# A minibinder on the plasma kallikrein Apple domain

The starting design is a 73-residue, three-helix minibinder that lays its second helix across an Apple domain of human plasma kallikrein.

Target sequence: CHSKIYPGVDFGGEELNVTFVKGVNVCQETCTKMIRCQFFTYSLLPEDCKEEKCKCFLRLSMDGSPTRIAYGTQGSSGYSLRLC

Starting binder: LSKAIVKEIENHFKEAVKEYKGTGVSVNQFRVYHVVDTMLAILLGVGDDEELQKELKPVINKVFEKHLPEFLQ

The predicted pose of the binder on its target:
Amino acid sequence: CHSKIYPGVDFGGEELNVTFVKGVNVCQETCTKMIRCQFFTYSLLPEDCKEEKCKCFLRLSMDGSPTRIAYGTQGSSGYSLRLC
Amino acid sequence: LSKAIVKEIENHFKEAVKEYKGTGVSVNQFRVYHVVDTMLAILLGVGDDEELQKELKPVINKVFEKHLPEFLQ
């Protein structure tokens, strides 16, 4: 399985859920445990963080790849490990 | 899209085969990683442009389908 994390990148897609978690690896684990989640973005923007936890955006798309990619963002993105 | 960009997309496919072949990733996973990695490489070179992304993704997928047998060998 390839568990690459893309620092500074936002993976856009259809929103399944947004949860607050402690770290990008926990965000990836959350996406992996969610059967429909294909990829995620973990935001480090101050407005998305509260008490050491930050928003974990859990997403999908029709073809399994992000519908929009942005770089130069504050956060990290990656994939569900279930796709292995 | 220019012929130069299409050629660059083809070159990125060849590099992706070298990176991912033999690693155990599924075909679908290879497609997703390749699309993202190629898109990022091109956007870093020419700038992030939403309209360019909309044009790039179908072409990247088309190149992928055309050359997929190289990955499967």

All structures and outcomes here are computed from predictions of the binding interface, and none is measured.

Binder V32, V36, M39 and L40 cover a largely hydrophobic patch that includes target Y6, V9, F11, I69 and Y79. Around it, binder D37 pairs with target K4, binder D48 with target R68, and binder K57 with target D63. Substitutions are always in the binder, and target residues are labelled as such.

## Helix 2 and the following loop

Round 1. The complex formed with Y33->H + L43->F + N61->R is predicted to be far looser than with the starting design, which remains the baseline. Originally, Y33 hydrogen-bonds to the backbone of target H2 and rests on target Y79, L43 meets target Y71, and N61 grazes target D63. The variant cannot be placed reliably, so the cause is unresolved.

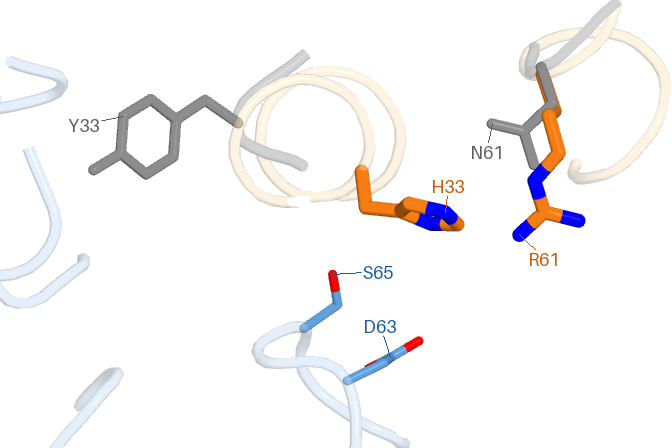
Y33->H + N61->R near target D63 and S65, with the old binder overlaid on the new pose (old side chains gray, new orange, target blue). Here and below, any dashes link polar atoms that lie close in one sampled model; the description keeps to bonds found in a majority of the models.

Round 2. What G45->R + D48->F does, basically, is boost predicted binding. Position 48 gives up its salt bridge to target R68 and lays a ring against target Y71 and G72, while R45 finds no lasting partner. The binder shifts, bringing E19 and Y20 onto target K4. Aromatic packing plausibly helps, though neither substitution is isolated. This becomes the baseline.

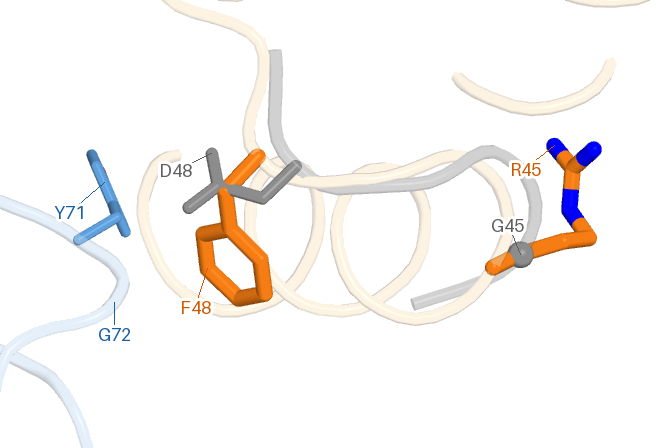
G45->R + D48->F with target Y71 and G72, the old binder overlaid on the new pose.

Round 3. Today's variant is Y33->M + V35->E + L40->Q. Predicted call: slightly enhances binding. M33 lies against target H2 and Y79 without tyrosine's hydrogen bond. E35 turns a glancing contact with target Y71 into a hydrogen bond, and Q40 bonds to the backbone of target P7 while still covering target V9. The new polar contacts may outweigh the losses, which include D37's bond to target Y6. All three substitutions carry forward.

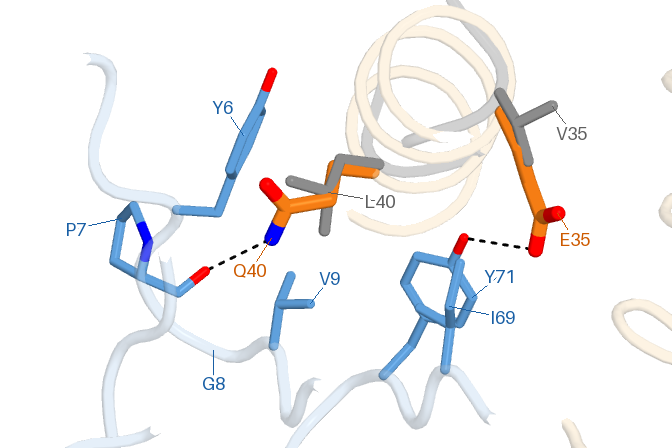
V35->E + L40->Q with target Y6, P7, V9 and Y71.

Round 4. With L44->K + F71->Y in place, modelled binding is about the same as for the baseline. Neither binder position engages the target before or after, and neither substitution is kept.

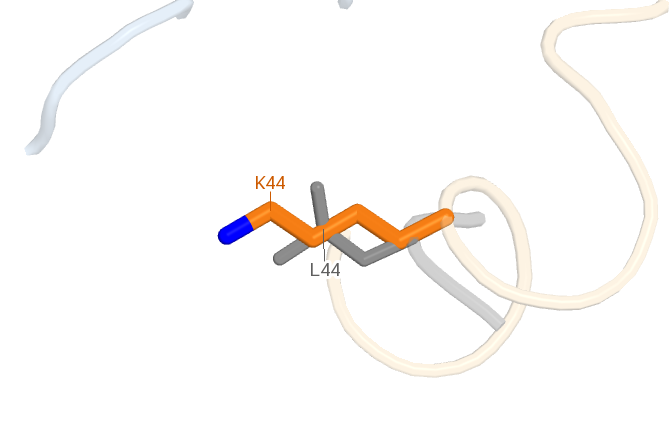
L44->K, with no target residue close enough to draw.

## Contacts around target K4 and D63

Round 5. Flagging E35->F + D37->W: predicted to be far looser than the baseline, and dropped. No dependable pose emerges. Phenylalanine cannot reproduce E35's hydrogen bond to target Y71, nor tryptophan D37's salt bridge to target K4, so lost polar pairing is a plausible cause.

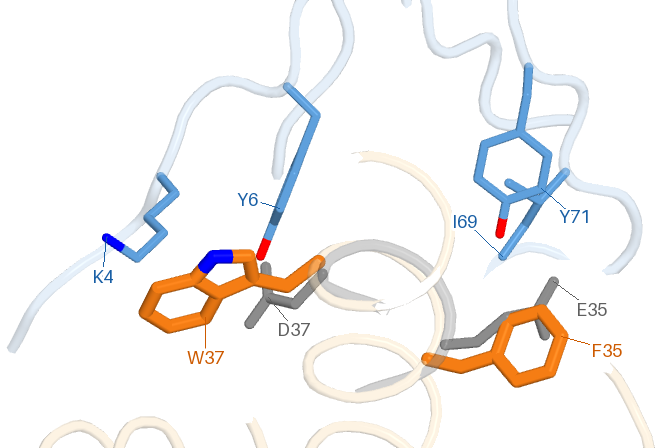
E35->F + D37->W with target K4, Y6, I69 and Y71.

Round 6. The complex bearing Y20->Q + N28->R + M39->V is computed to be far looser, so the baseline stands. Q20 loses tyrosine's hydrogen bond to target Y6. R28 trades hydrogen bonds with target D63 and S65 for a salt bridge to that aspartate, and V39 still meets target Y71. Packing thins at binder V32, M33 and V36, which may cost more than the new charge pair supplies.

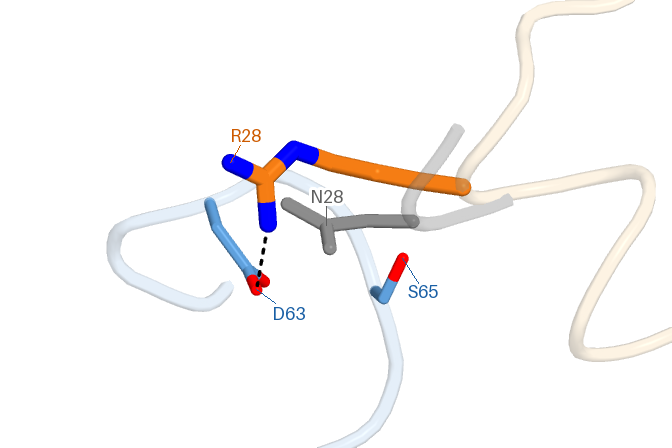
N28->R with target D63 and S65.

Round 7. What D37->E + D49->P does is slightly boost predicted binding. E37 keeps the salt bridge to target K4 and adds packing and a hydrogen bond with target Y6, which binder Y20 releases. Glutamate's extra methylene probably provides the reach, although P49, off the interface, could contribute by stiffening its loop. Both enter the baseline.

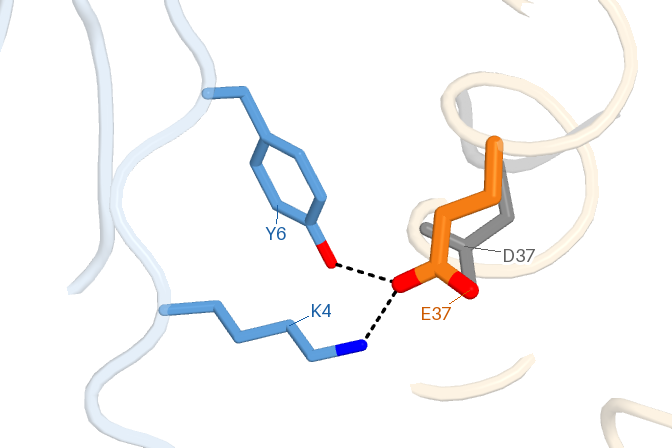
D37->E with target K4 and Y6.

## The flanking helices

Round 8. Next is N11->E + H12->N + L52->V. Predicted call: does essentially nothing to binding. These positions stay off the target. Elsewhere, binder K57 gains contact with target Y71 as Q40 loses it. The baseline is unchanged.

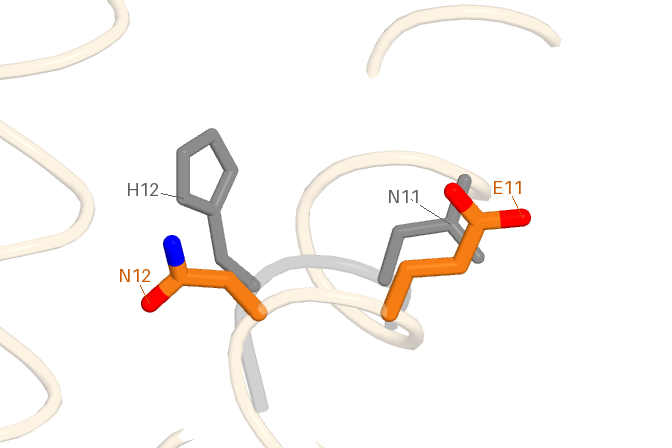
N11->E + H12->N, with no target residue in drawing range.

Round 9. With K3->E + L52->V in place, binding is expected to be weaker than for the baseline. Neither site holds the target before or after. Binder V36 loses contact with target Y71, but the contacts do not show why. The pair is discarded.

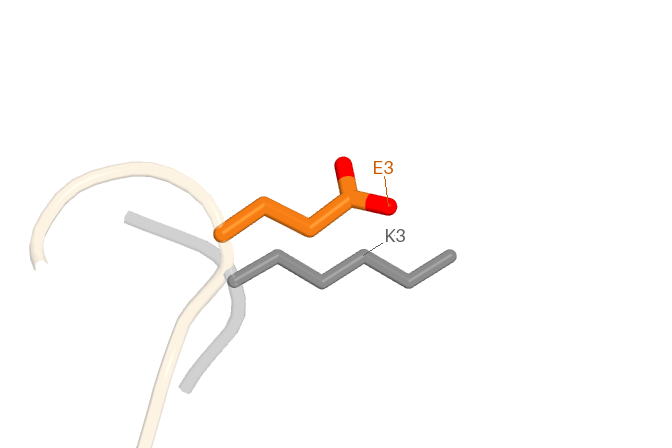
K3->E, with no target residue near enough to show.

Round 10. Flagging E51->K + K66->E: probably indistinguishable from the baseline in predicted binding. Both charge reversals lie away from the interface. Binder T23 and V25 pick up target H2 without evident benefit, and nothing carries forward.

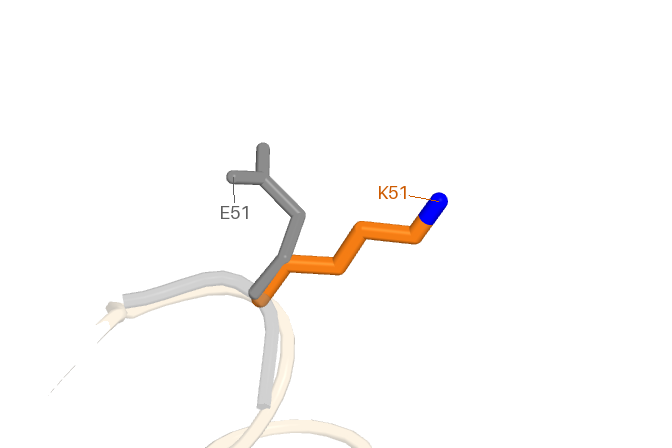
E51->K, with no target residue close enough to appear.

Round 11. The complex with E19->D + M39->L + Q53->M is predicted to be far looser, and the baseline stays. Beforehand, E19 pairs with target K4, while M39 leans on target Y71 and Q53 brushes it. A shorter acid might miss the lysine, but the new placement is too uncertain to tell.

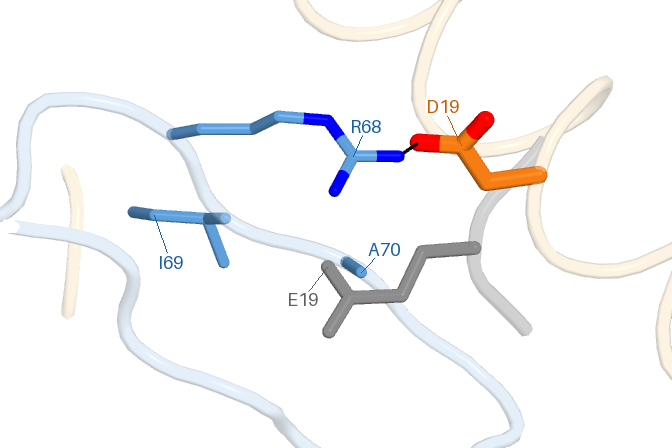
E19->D with target R68, I69 and A70, the old binder overlaid on the new pose.

Round 12. What F13->Y + L52->V does is reduce modelled binding, so neither is kept. Both sites remain off the target, while binder Y20 loses target H2 and other contacts form. Since L52->V also appears in the neutral round 8, an indirect effect of the added hydroxyl is possible, though unproven.

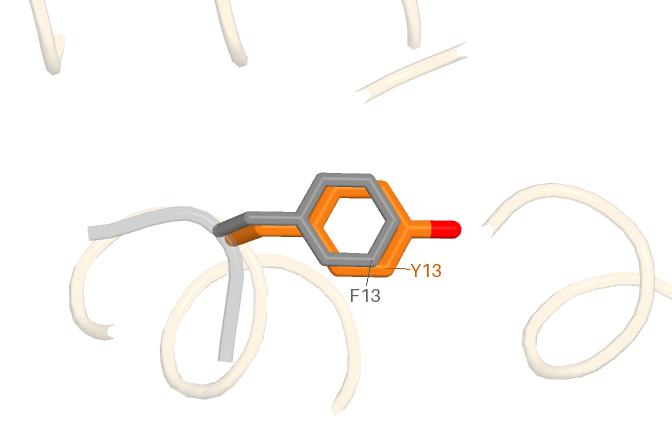
F13->Y, with no target residue in drawing range.

## The central patch and its rim

Round 13. Today it is V25->H + N28->R. Predicted call: greatly reduces binding. In the baseline, which stays, V25 skims target C1 and H2, and N28 skims target D63 and S65. The variant has no trustworthy pose. R28 also features in round 6, suggesting that a long cation fits poorly here.

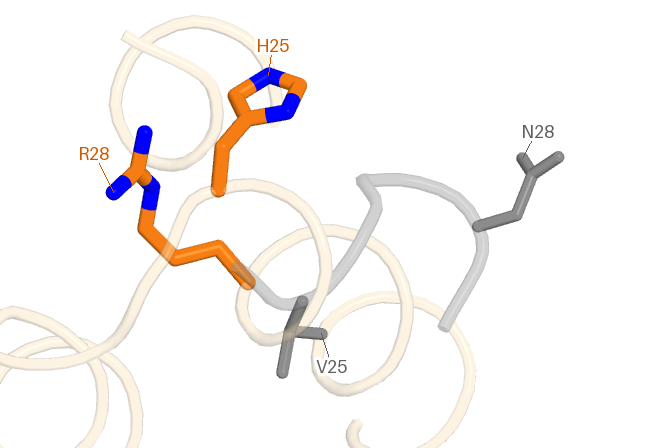
V25->H + N28->R, the old binder overlaid on the new pose, with no target residue close enough to draw.

Round 14. With Q40->L + L44->K in place, predicted binding is far weaker than for the baseline. Leucine retains target V9 but loses target Y71 and the hydrogen bond to the backbone of target P7. Binder E19 and Y20 also release target K4. K44 has no partner and is tolerated in round 4, so losing glutamine is the likelier cause. Both substitutions are dropped.

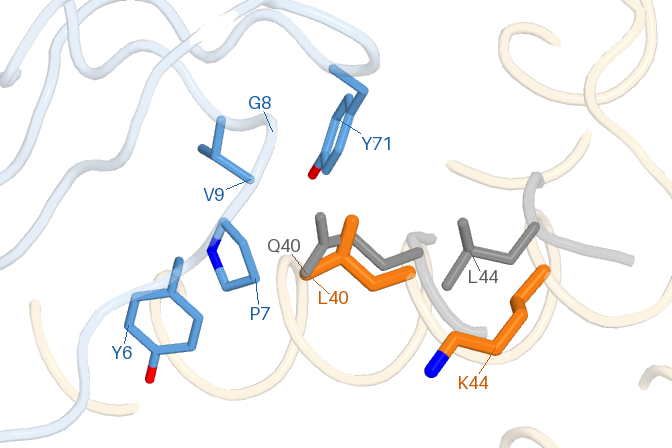
Q40->L + L44->K with target Y6, P7, V9 and Y71.

Round 15. Flagging E50->K + Q73->A: computed to bind much like the baseline, and not kept. Neither position engages the target in either form, and added contacts elsewhere, such as binder V36 against target F11, make no clear difference.

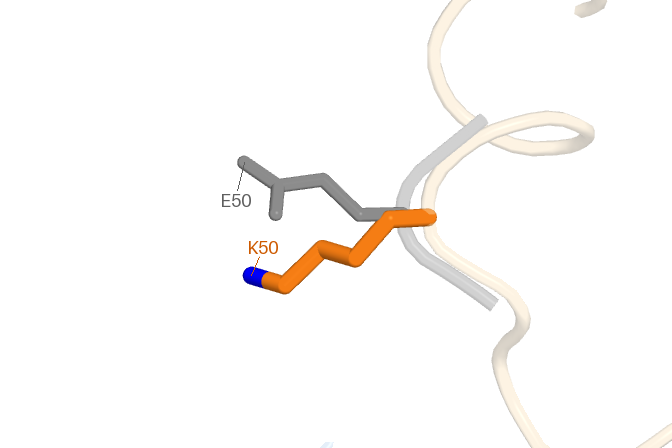
E50->K, with no target residue near enough to show.

Round 16. The complex bearing M33->H + M39->K is expected to be far looser, leaving the baseline in place. Position 33 leaves target H2 and Y79 for target K4 and Y6, while binder E19 and Y20 lose their bonds to that lysine. K39 still lies against target Y71 but brings a charge. As round 1 also hints, histidine may be too polar for position 33.

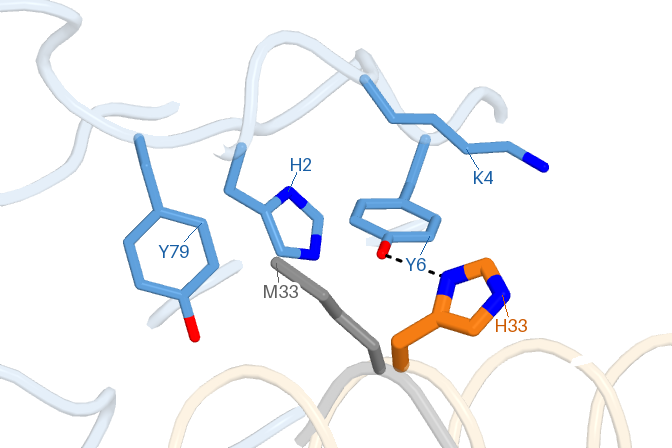
M33->H with target H2, K4, Y6 and Y79.

Round 17. What Y20->H + E37->W does is sharply reduce predicted binding. H20 hydrogen-bonds to target H2 instead of target K4, and W37 loses glutamate's hold on target K4 and Y6. Stripping the lysine of partners probably matters, consistent with round 5. Neither substitution is kept.

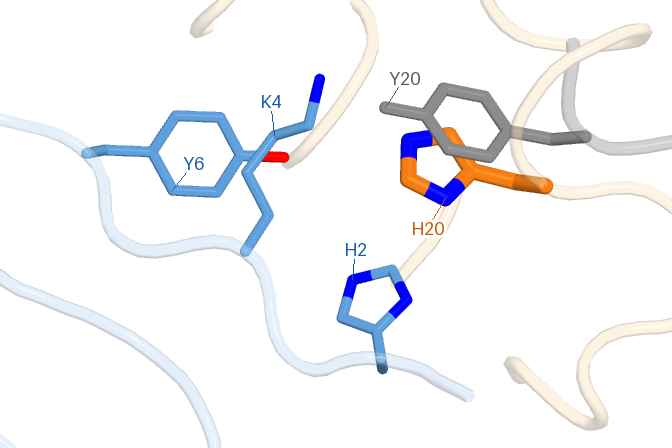
Y20->H with target H2, K4 and Y6.

Round 18. Next is Q29->M + M39->W. Predicted call: greatly reduces binding. In the baseline, Q29 rests on target Y79 and M39 on target Y71. Tryptophan may crowd the site, but without a reliable pose that is conjecture. The baseline holds.

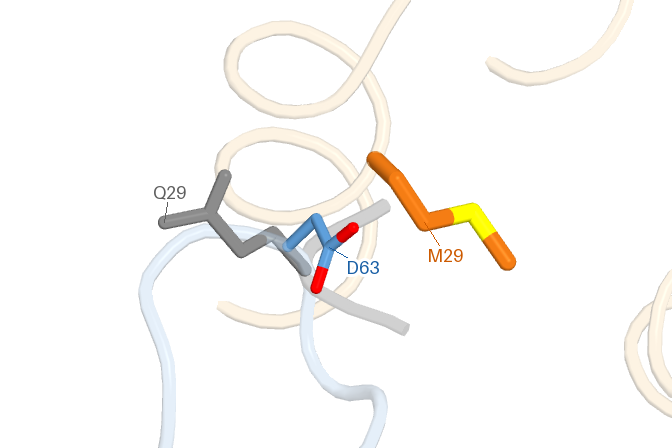
Q29->M with target D63, the old binder overlaid on the new pose.

## What the target surface wants

The best design comes from round 7 and carries Y33->M + V35->E + D37->E + L40->Q + G45->R + D48->F + D49->P. It is predicted to bind far better than the start, with moderate confidence in its interface.

Final binder: LSKAIVKEIENHFKEAVKEYKGTGVSVNQFRVMHEVETMQAILLRVGFPEELQKELKPVINKVFEKHLPEFLQ

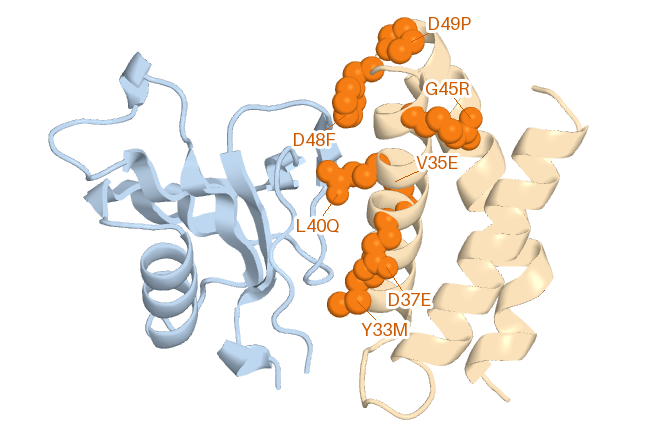
The final complex, with the target pale blue, the binder pale orange and side chains differing from the start as orange spheres.

The predictions favor a hydrophobic center with polar partners around it. Compact binder V32 and V36 cover the patch around target F11 and I69, M33 meets target H2 and Y79, and M39, L43 and aromatic F48 gather around target Y71. At the edges, they favor acids at binder 19 and 37 and tyrosine at 20 for target K4, glutamate at 35 for target Y71, and glutamine at 40 for the backbone of target P7.

They disfavor tryptophan at binder 37, histidine at 33, arginine at 28, a return to leucine at 40, and every tested replacement of Y20 or M39. These substitutions all come in combinations, so each preference is an inference. Overall, the predictions favor preserving the central packing while keeping target K4 supplied with polar partners.